Side-chain changes in a nanobody directed at a CENP-V/GFA domain protein

The target was a CENP-V/GFA domain-containing protein from Sphingomonadales, possibly one domain of a longer chain.

Target sequence: MTSRIAHCHCRQLQITTSGEPYAVVMCHCRGCQQRTGAPFGVGAYFKLSDYKIAGKSNPYVRTGASGSPFENRFCPDCGTTVYWLTPFHPDGIGIATGCFEGDDLPAPSRSVWESERHQWVDVPAKDRWLEGRGGAKVAE

Starting nanobody (VHH) sequence: QLQLVESGGGLVQAGGSLRLSCTASGSMYNSGWFRQGPGKEREFVAYILSKDGKTYYADSVKGRFTISRDNAKNTLYLQMNSLKSEDTAVYYCAARSYPDDVKMVWGKGTRVTVSS

Computed backbone of the complex, before any changes:
Amino acid sequence: MTSRIAHCHCRQLQITTSGEPYAVVMCHCRGCQQRTGAPFGVGAYFKLSDYKIAGKSNPYVRTGASGSPFENRFCPDCGTTVYWLTPFHPDGIGIATGCFEGDDLPAPSRSVWESERHQWVDVPAKDRWLEGRGGAKVAE
Amino acid sequence: QLQLVESGGGLVQAGGSLRLSCTASGSMYNSGWFRQGPGKEREFVAYILSKDGKTYYADSVKGRFTISRDNAKNTLYLQMNSLKSEDTAVYYCAARSYPDDVKMVWGKGTRVTVSS
């Protein structure tokens, strides 16, 4: 069983995961762009049984592109947003893939909110959506 | 330790209204309503933050449903107006017990059937 660690810059906030994420999602919405300071974000999603969190985090709740609350959890010491909670994944959490040590996470299988995608960003995922899942798909 | 009990479901004609209630037996932090229609995955309906009472709604219910919370009664409400057949589902109350708790506690659900 694969074990991985994600953490903030200062390592005060840490998440140990077991097994594989049930989804790895590339998101182009404005909220994810602002969270990362990059033209997109990538999250790996784990069930409650598959992670343990150590350290303190502060919440910041924003309105997600689909109208649901998106609760970012950042390290109060160094500012890194490591994970988030959303009612769309009520039995799990999303972990910022850039916070994981190593490079062995699966590539994104889904890309969402491509209506906000920067023109120069290539998408490796086949399951591509202009908005959230269940909305309009990217043509072709 | 937190337990949630929904009530207020039933049969209603399209265009009608229902109010759901969820009584909590313990601390209730951020909380909301979810639903599962026939053959569908459970989906987010409405959510309310404990800190400032800010509310959030799925696009499919915005303008028709209103979530509210009575802290004195430790009760969460969902006012459902202008009901459509697509709103037919089992409605679940869910809440986190504490700010740092990532786990949601779920009620057993209450059935809403909207007939045409």

The site comprised several target strands, bearing nonpolar residues such as V61, P69 and L85 alongside charged E71 and R73, and a loop spanning T86 to D91. All structures and outcomes were computational estimates, and none was measured. Nanobody numbering is sequential and follows no antibody scheme. Each design was compared with the reference, the best nanobody up to that point, and its changes were kept only if it became the new reference.

Design 1, with Y47→G and D101→P, was predicted to bind better and became the reference. Glycine gave up the ring's packing against target P69 and P87. Proline brushed target R73 and L85, where aspartate had found no stable partner. Nanobody Y29 gained a hydrogen bond to target E71, while the backbone of nanobody P99 lost one to target R73. Proline may have stiffened its loop, but the two changes were not separated.

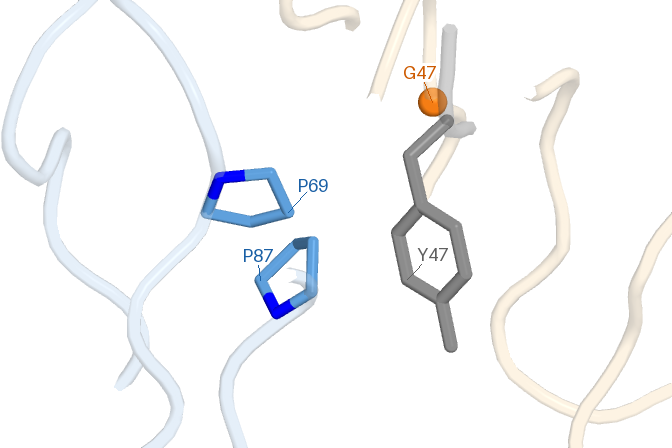
Y47→G beside target P69 and P87, with the old side chain gray, the new one orange and target residues blue. These views use one predicted model apiece and draw its polar contacts as dashes; the text goes by what most predictions agree on, which may be fewer bonds.

Design 2, with Y29→N and N30→D, was predicted to bind worse. Both original residues had hydrogen-bonded to target E71. The shorter N29 made no lasting contact, and D30 put a negative charge near that glutamate, probably replacing attraction with repulsion.

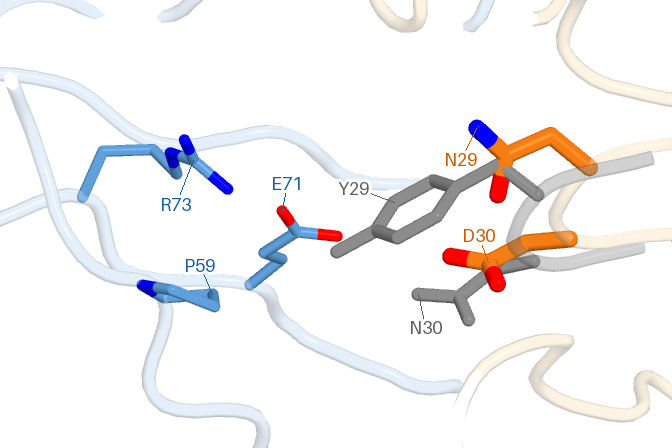
Y29→N and N30→D with target P59, E71 and R73.

In design 3, N30→R, Y56→W and R96→I were computed to be strongly unfavorable. R30 turned the hydrogen bond with target E71 into a salt bridge. W56 kept the packing against target V61, T63 and P69 and added a hydrogen bond to T63. However, I96 only grazed target L85, against which arginine had rested. Losing the arginine may have outweighed the gains, although the contacts did not explain so large a decline.

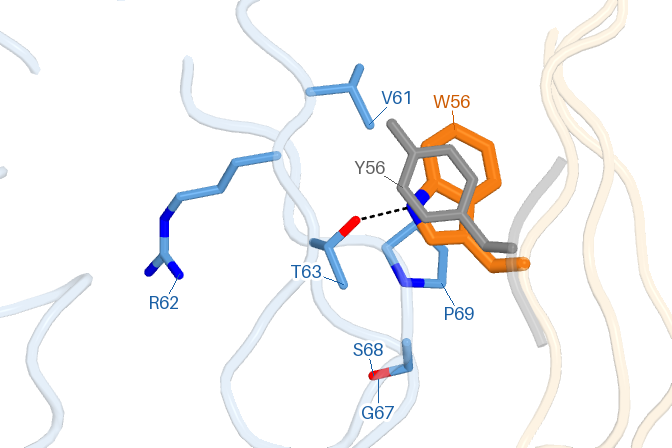
Y56→W among target V61, T63, S68 and P69.

Design 4 paired L49→Y with R96→V and was predicted to bind much worse. Leucine had lain against target V61 and arginine against target L85. The variant could not be placed reliably on the target, so its contacts and the cause of the decline remained uncertain.

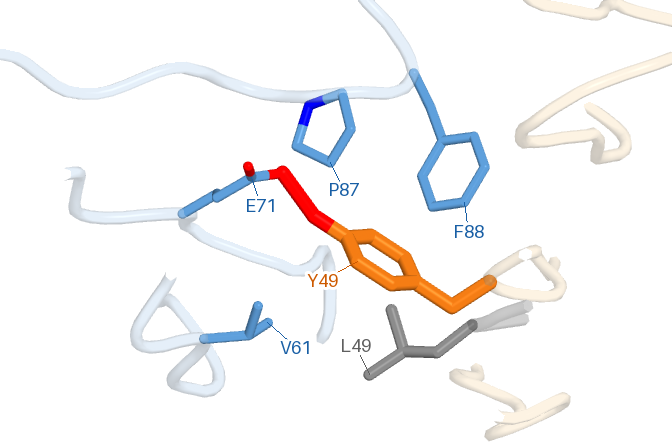
L49→Y with target V61, E71, P87 and F88.

R96→Y and M104→F, in design 5, were predicted to be very harmful. The new rings met target L85 and P90, respectively, just as the old side chains had. The contacts offered no explanation, though rigid rings may have fitted less well than flexible chains.

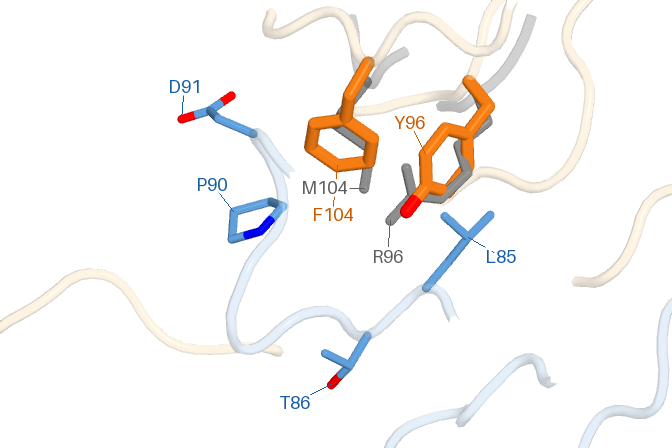
R96→Y and M104→F near target L85, T86, P90 and D91.

Design 6 carried Y29→Q and P101→Y, which together were predicted to be harmless but did not displace the reference. Glutamine lost the hydrogen bond to target E71. Y101 replaced proline's light contacts with hydrogen bonds to target S57, R73 and Y83. The gain and the loss plausibly cancelled.

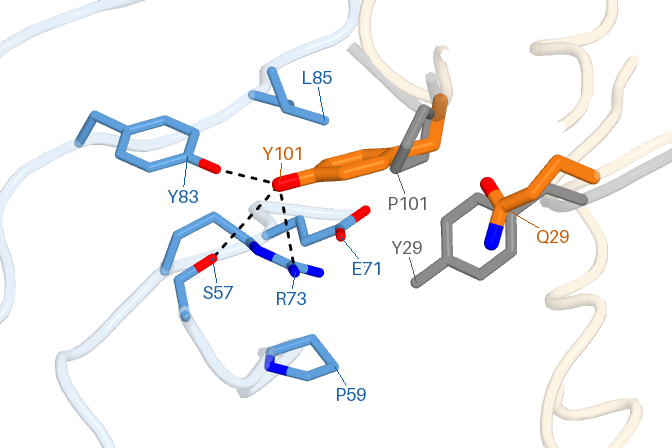
P101→Y and Y29→Q with target S57, E71, R73 and Y83.

In design 7, R96→S and P101→D were computed to be unfavorable. Both old residues had reached target L85, whereas neither short, polar replacement engaged the target consistently. The nanobody shifted, and its Y29 and N30 lost their hydrogen bonds to target E71, suggesting that the changed loop helped to orient the whole interface.

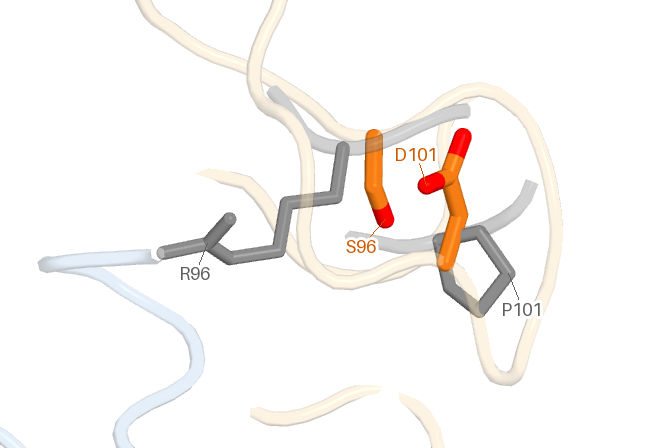
R96→S and P101→D, with the earlier nanobody superimposed on the new pose.

Design 8, combining Y29→D, Y56→E and R96→I, was predicted to bind worse. The nanobody moved, and position 29 traded its hydrogen bond to target E71 for a salt bridge with target R73. Isoleucine still lay against target L85, but E56 lost the tyrosine's packing with target V61, T63 and P69. A carboxylate probably suited that largely nonpolar patch poorly.

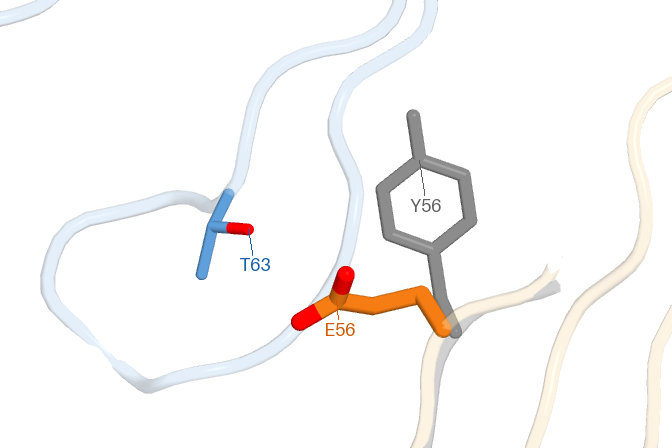
Y56→E near target T63, with the earlier nanobody superimposed on the new pose.

Y29→H and R96→N, in design 9, were computed to be highly unfavorable. The original residues had engaged target E71 and L85, respectively. Shorter side chains might have failed to reach them, but no dependable arrangement of the complex emerged to show this.

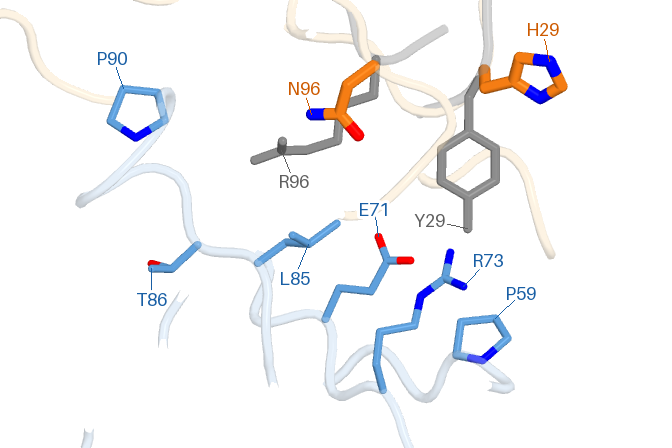
Y29→H and R96→N, overlaid on the earlier pose, with target E71, R73, L85 and T86.

Design 10, with Y29→K and R96→V, was predicted to bind far worse. Despite its complementary charge, lysine did not take over the tyrosine's contact with target E71. Valine left target L85 and only skimmed target P87. The nanobody also shifted, and its W106 lost a hydrogen bond to target D91.

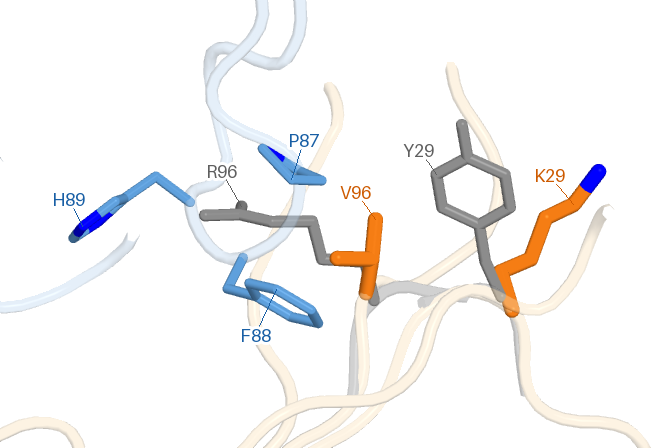
R96→V and Y29→K with target P87, F88 and H89, the earlier nanobody superimposed on the new pose.

In design 11, P101→Y and V102→L were predicted to be helpful, giving a new reference. Where proline had made only light contact, Y101 packed against target R73 and L85 and hydrogen-bonded to target S57, R73 and Y83. Position 102 moved from target L85 and I93 to target Y51 and I53. Tyrosine's ring and hydroxyl appeared to suit this mixed surface, and the pair may have offset the loss of the bond between nanobody W106 and target D91.

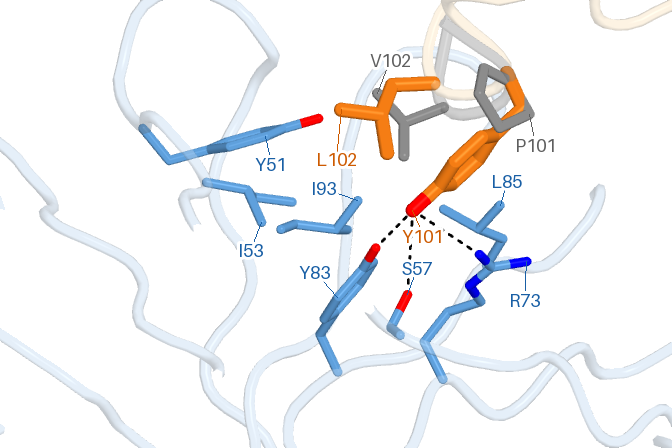
V102→L and P101→Y with target Y51, I53, S57, R73, Y83 and L85.

Design 12 introduced G47→Y, D52→N and L102→A and was predicted to bind worse. Y47 regained contact with target P69, and position 52 had no stable partner before or after. Alanine kept contact with target Y51 but not I53. Nanobody Y101 also lost its hydrogen bonds, a likely contributor to the decline.

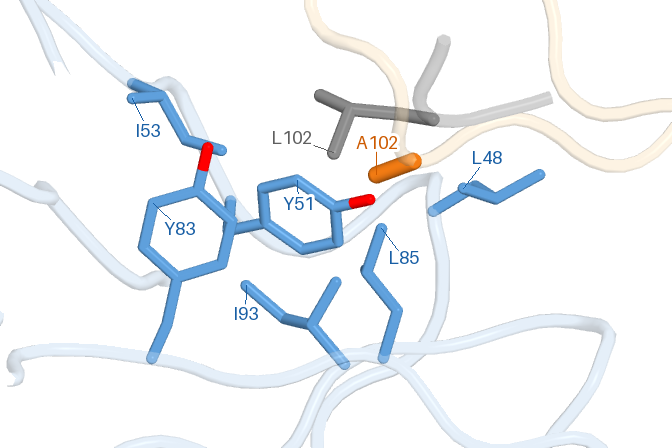
L102→A among target Y51, I53, L85 and I93.

Y101→P, L102→A and M104→I, in design 13, were computed to be about neutral, and the reference stood. Proline retained packing with target R73 without the tyrosine's hydrogen bonds, and alanine lost contact with target I53. In possible compensation, I104 reached target D91 as well as P90, and nanobody W106 recovered its hydrogen bond to that aspartate.

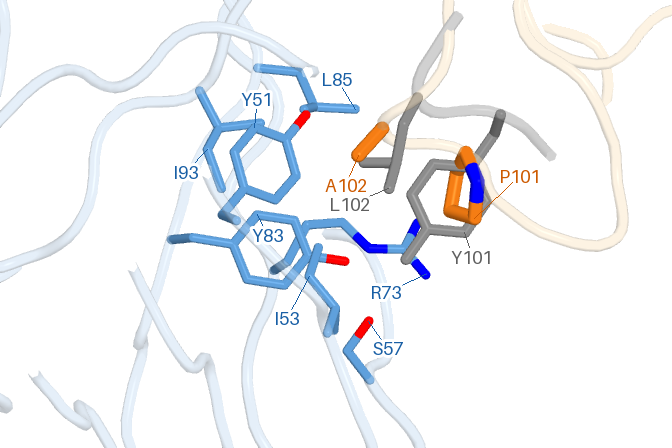
L102→A and Y101→P with target Y51, I53, S57, R73 and Y83.

In design 14, G47→Y and L102→A were predicted to be harmful. As in design 12, Y47 met target P69, alanine no longer reached target I53, and nanobody Y101 lost its hydrogen bonds. The earlier decline therefore had not required D52→N.

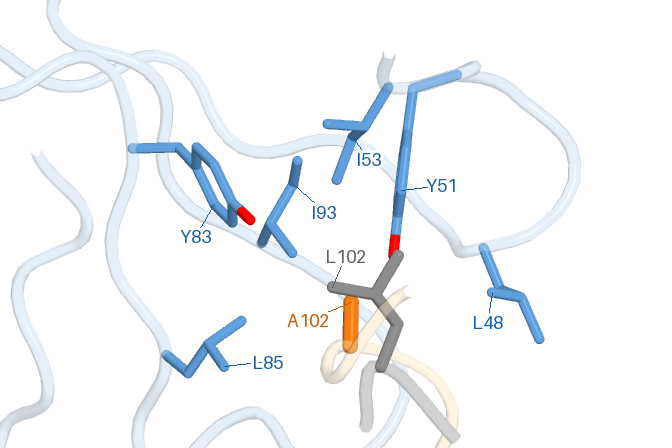
L102→A beside target L48, Y51, I53 and Y83.

Design 15, with G47→Y, Y101→P and L102→A, was predicted to bind better and became the reference. Y47 added packing against target P69 and P87, while P101 kept only its contact with target R73 and A102 only that with target Y51. Elsewhere, nanobody R42 formed a salt bridge with target D91, nanobody F34 reached target P90, and nanobody F44 exchanged target S68 and P69 for F88. Only position 101 differed from design 14, so proline was favored over tyrosine in this setting, perhaps because a compact loop let the framework settle against the target.

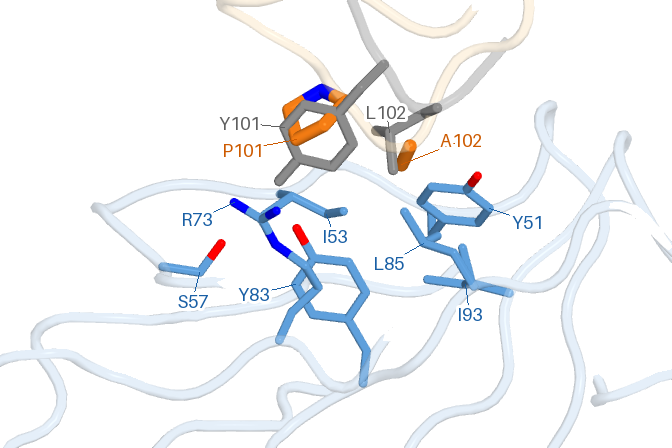
L102→A and Y101→P near target Y51, I53, R73 and L85.

K54→A and A102→V, in design 16, were computed to be strongly unfavorable. A54 lost the lysine's hydrogen bond to target T63, while valine extended the packing from target Y51 to L85 and I93. Nanobody Y56 also lost its bond to target T63, and nanobody R42 its salt bridge. The polar losses apparently outweighed the added packing, although neither change was tested alone.

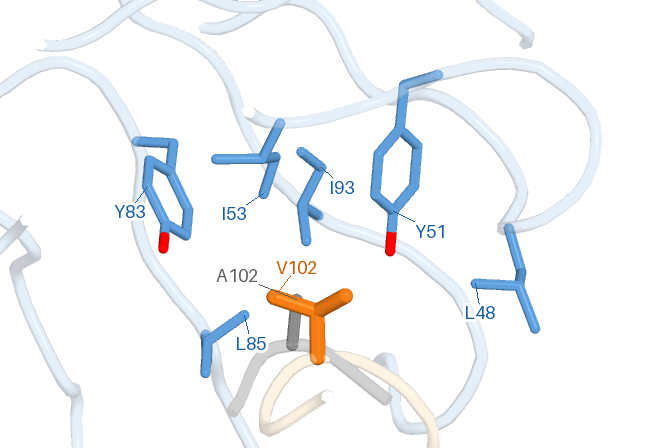
A102→V with target Y51, L85 and I93.

Design 15 was the best overall, with a confidently modelled interface, and was predicted to bind far better than the start. Because position 47 had returned to tyrosine, its net changes were D101→P and V102→A.

Its sequence: QLQLVESGGGLVQAGGSLRLSCTASGSMYNSGWFRQGPGKEREFVAYILSKDGKTYYADSVKGRFTISRDNAKNTLYLQMNSLKSEDTAVYYCAARSYPDPAKMVWGKGTRVTVSS

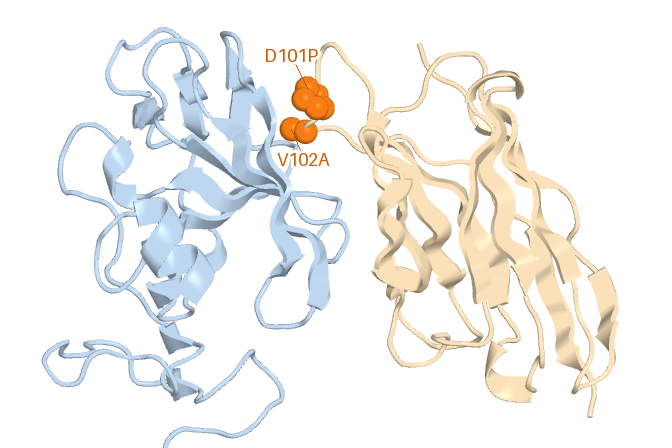
The whole complex, with the target pale blue, the nanobody pale orange and the side chains from D101→P and V102→A as orange spheres.

Overall, the predictions favored a binder that covered the target's prolines and nearby nonpolar surface with aromatic or aliphatic side chains. Nanobody F34, F44, Y47, M104 and W106 lay over target P69, P87 and P90, while nanobody L49 and Y56 met target V61 and P69, respectively. Around these, the predictions favored neutral hydrogen-bond donors at nanobody positions 29 and 30 for target E71, donors at 54 and 56 for target T63, and a positive charge at 42 for target D91. Nanobody positions 47, 101 and 102 were best chosen together: compact P101 and A102 suited Y47, whereas the larger Y101 and L102 did well alongside G47.

The predictions also favored keeping nanobody R96, which in the best design lay against target L85 and hydrogen-bonded to the backbone of target T86. Every design that replaced it was predicted to bind worse, although it was never changed alone. The same caution applied to the other features of disfavored designs: acidic residues at nanobody positions 29, 30 or 56, new rings at 49 or 104, and extra bulk at 102 combined with the loss of K54.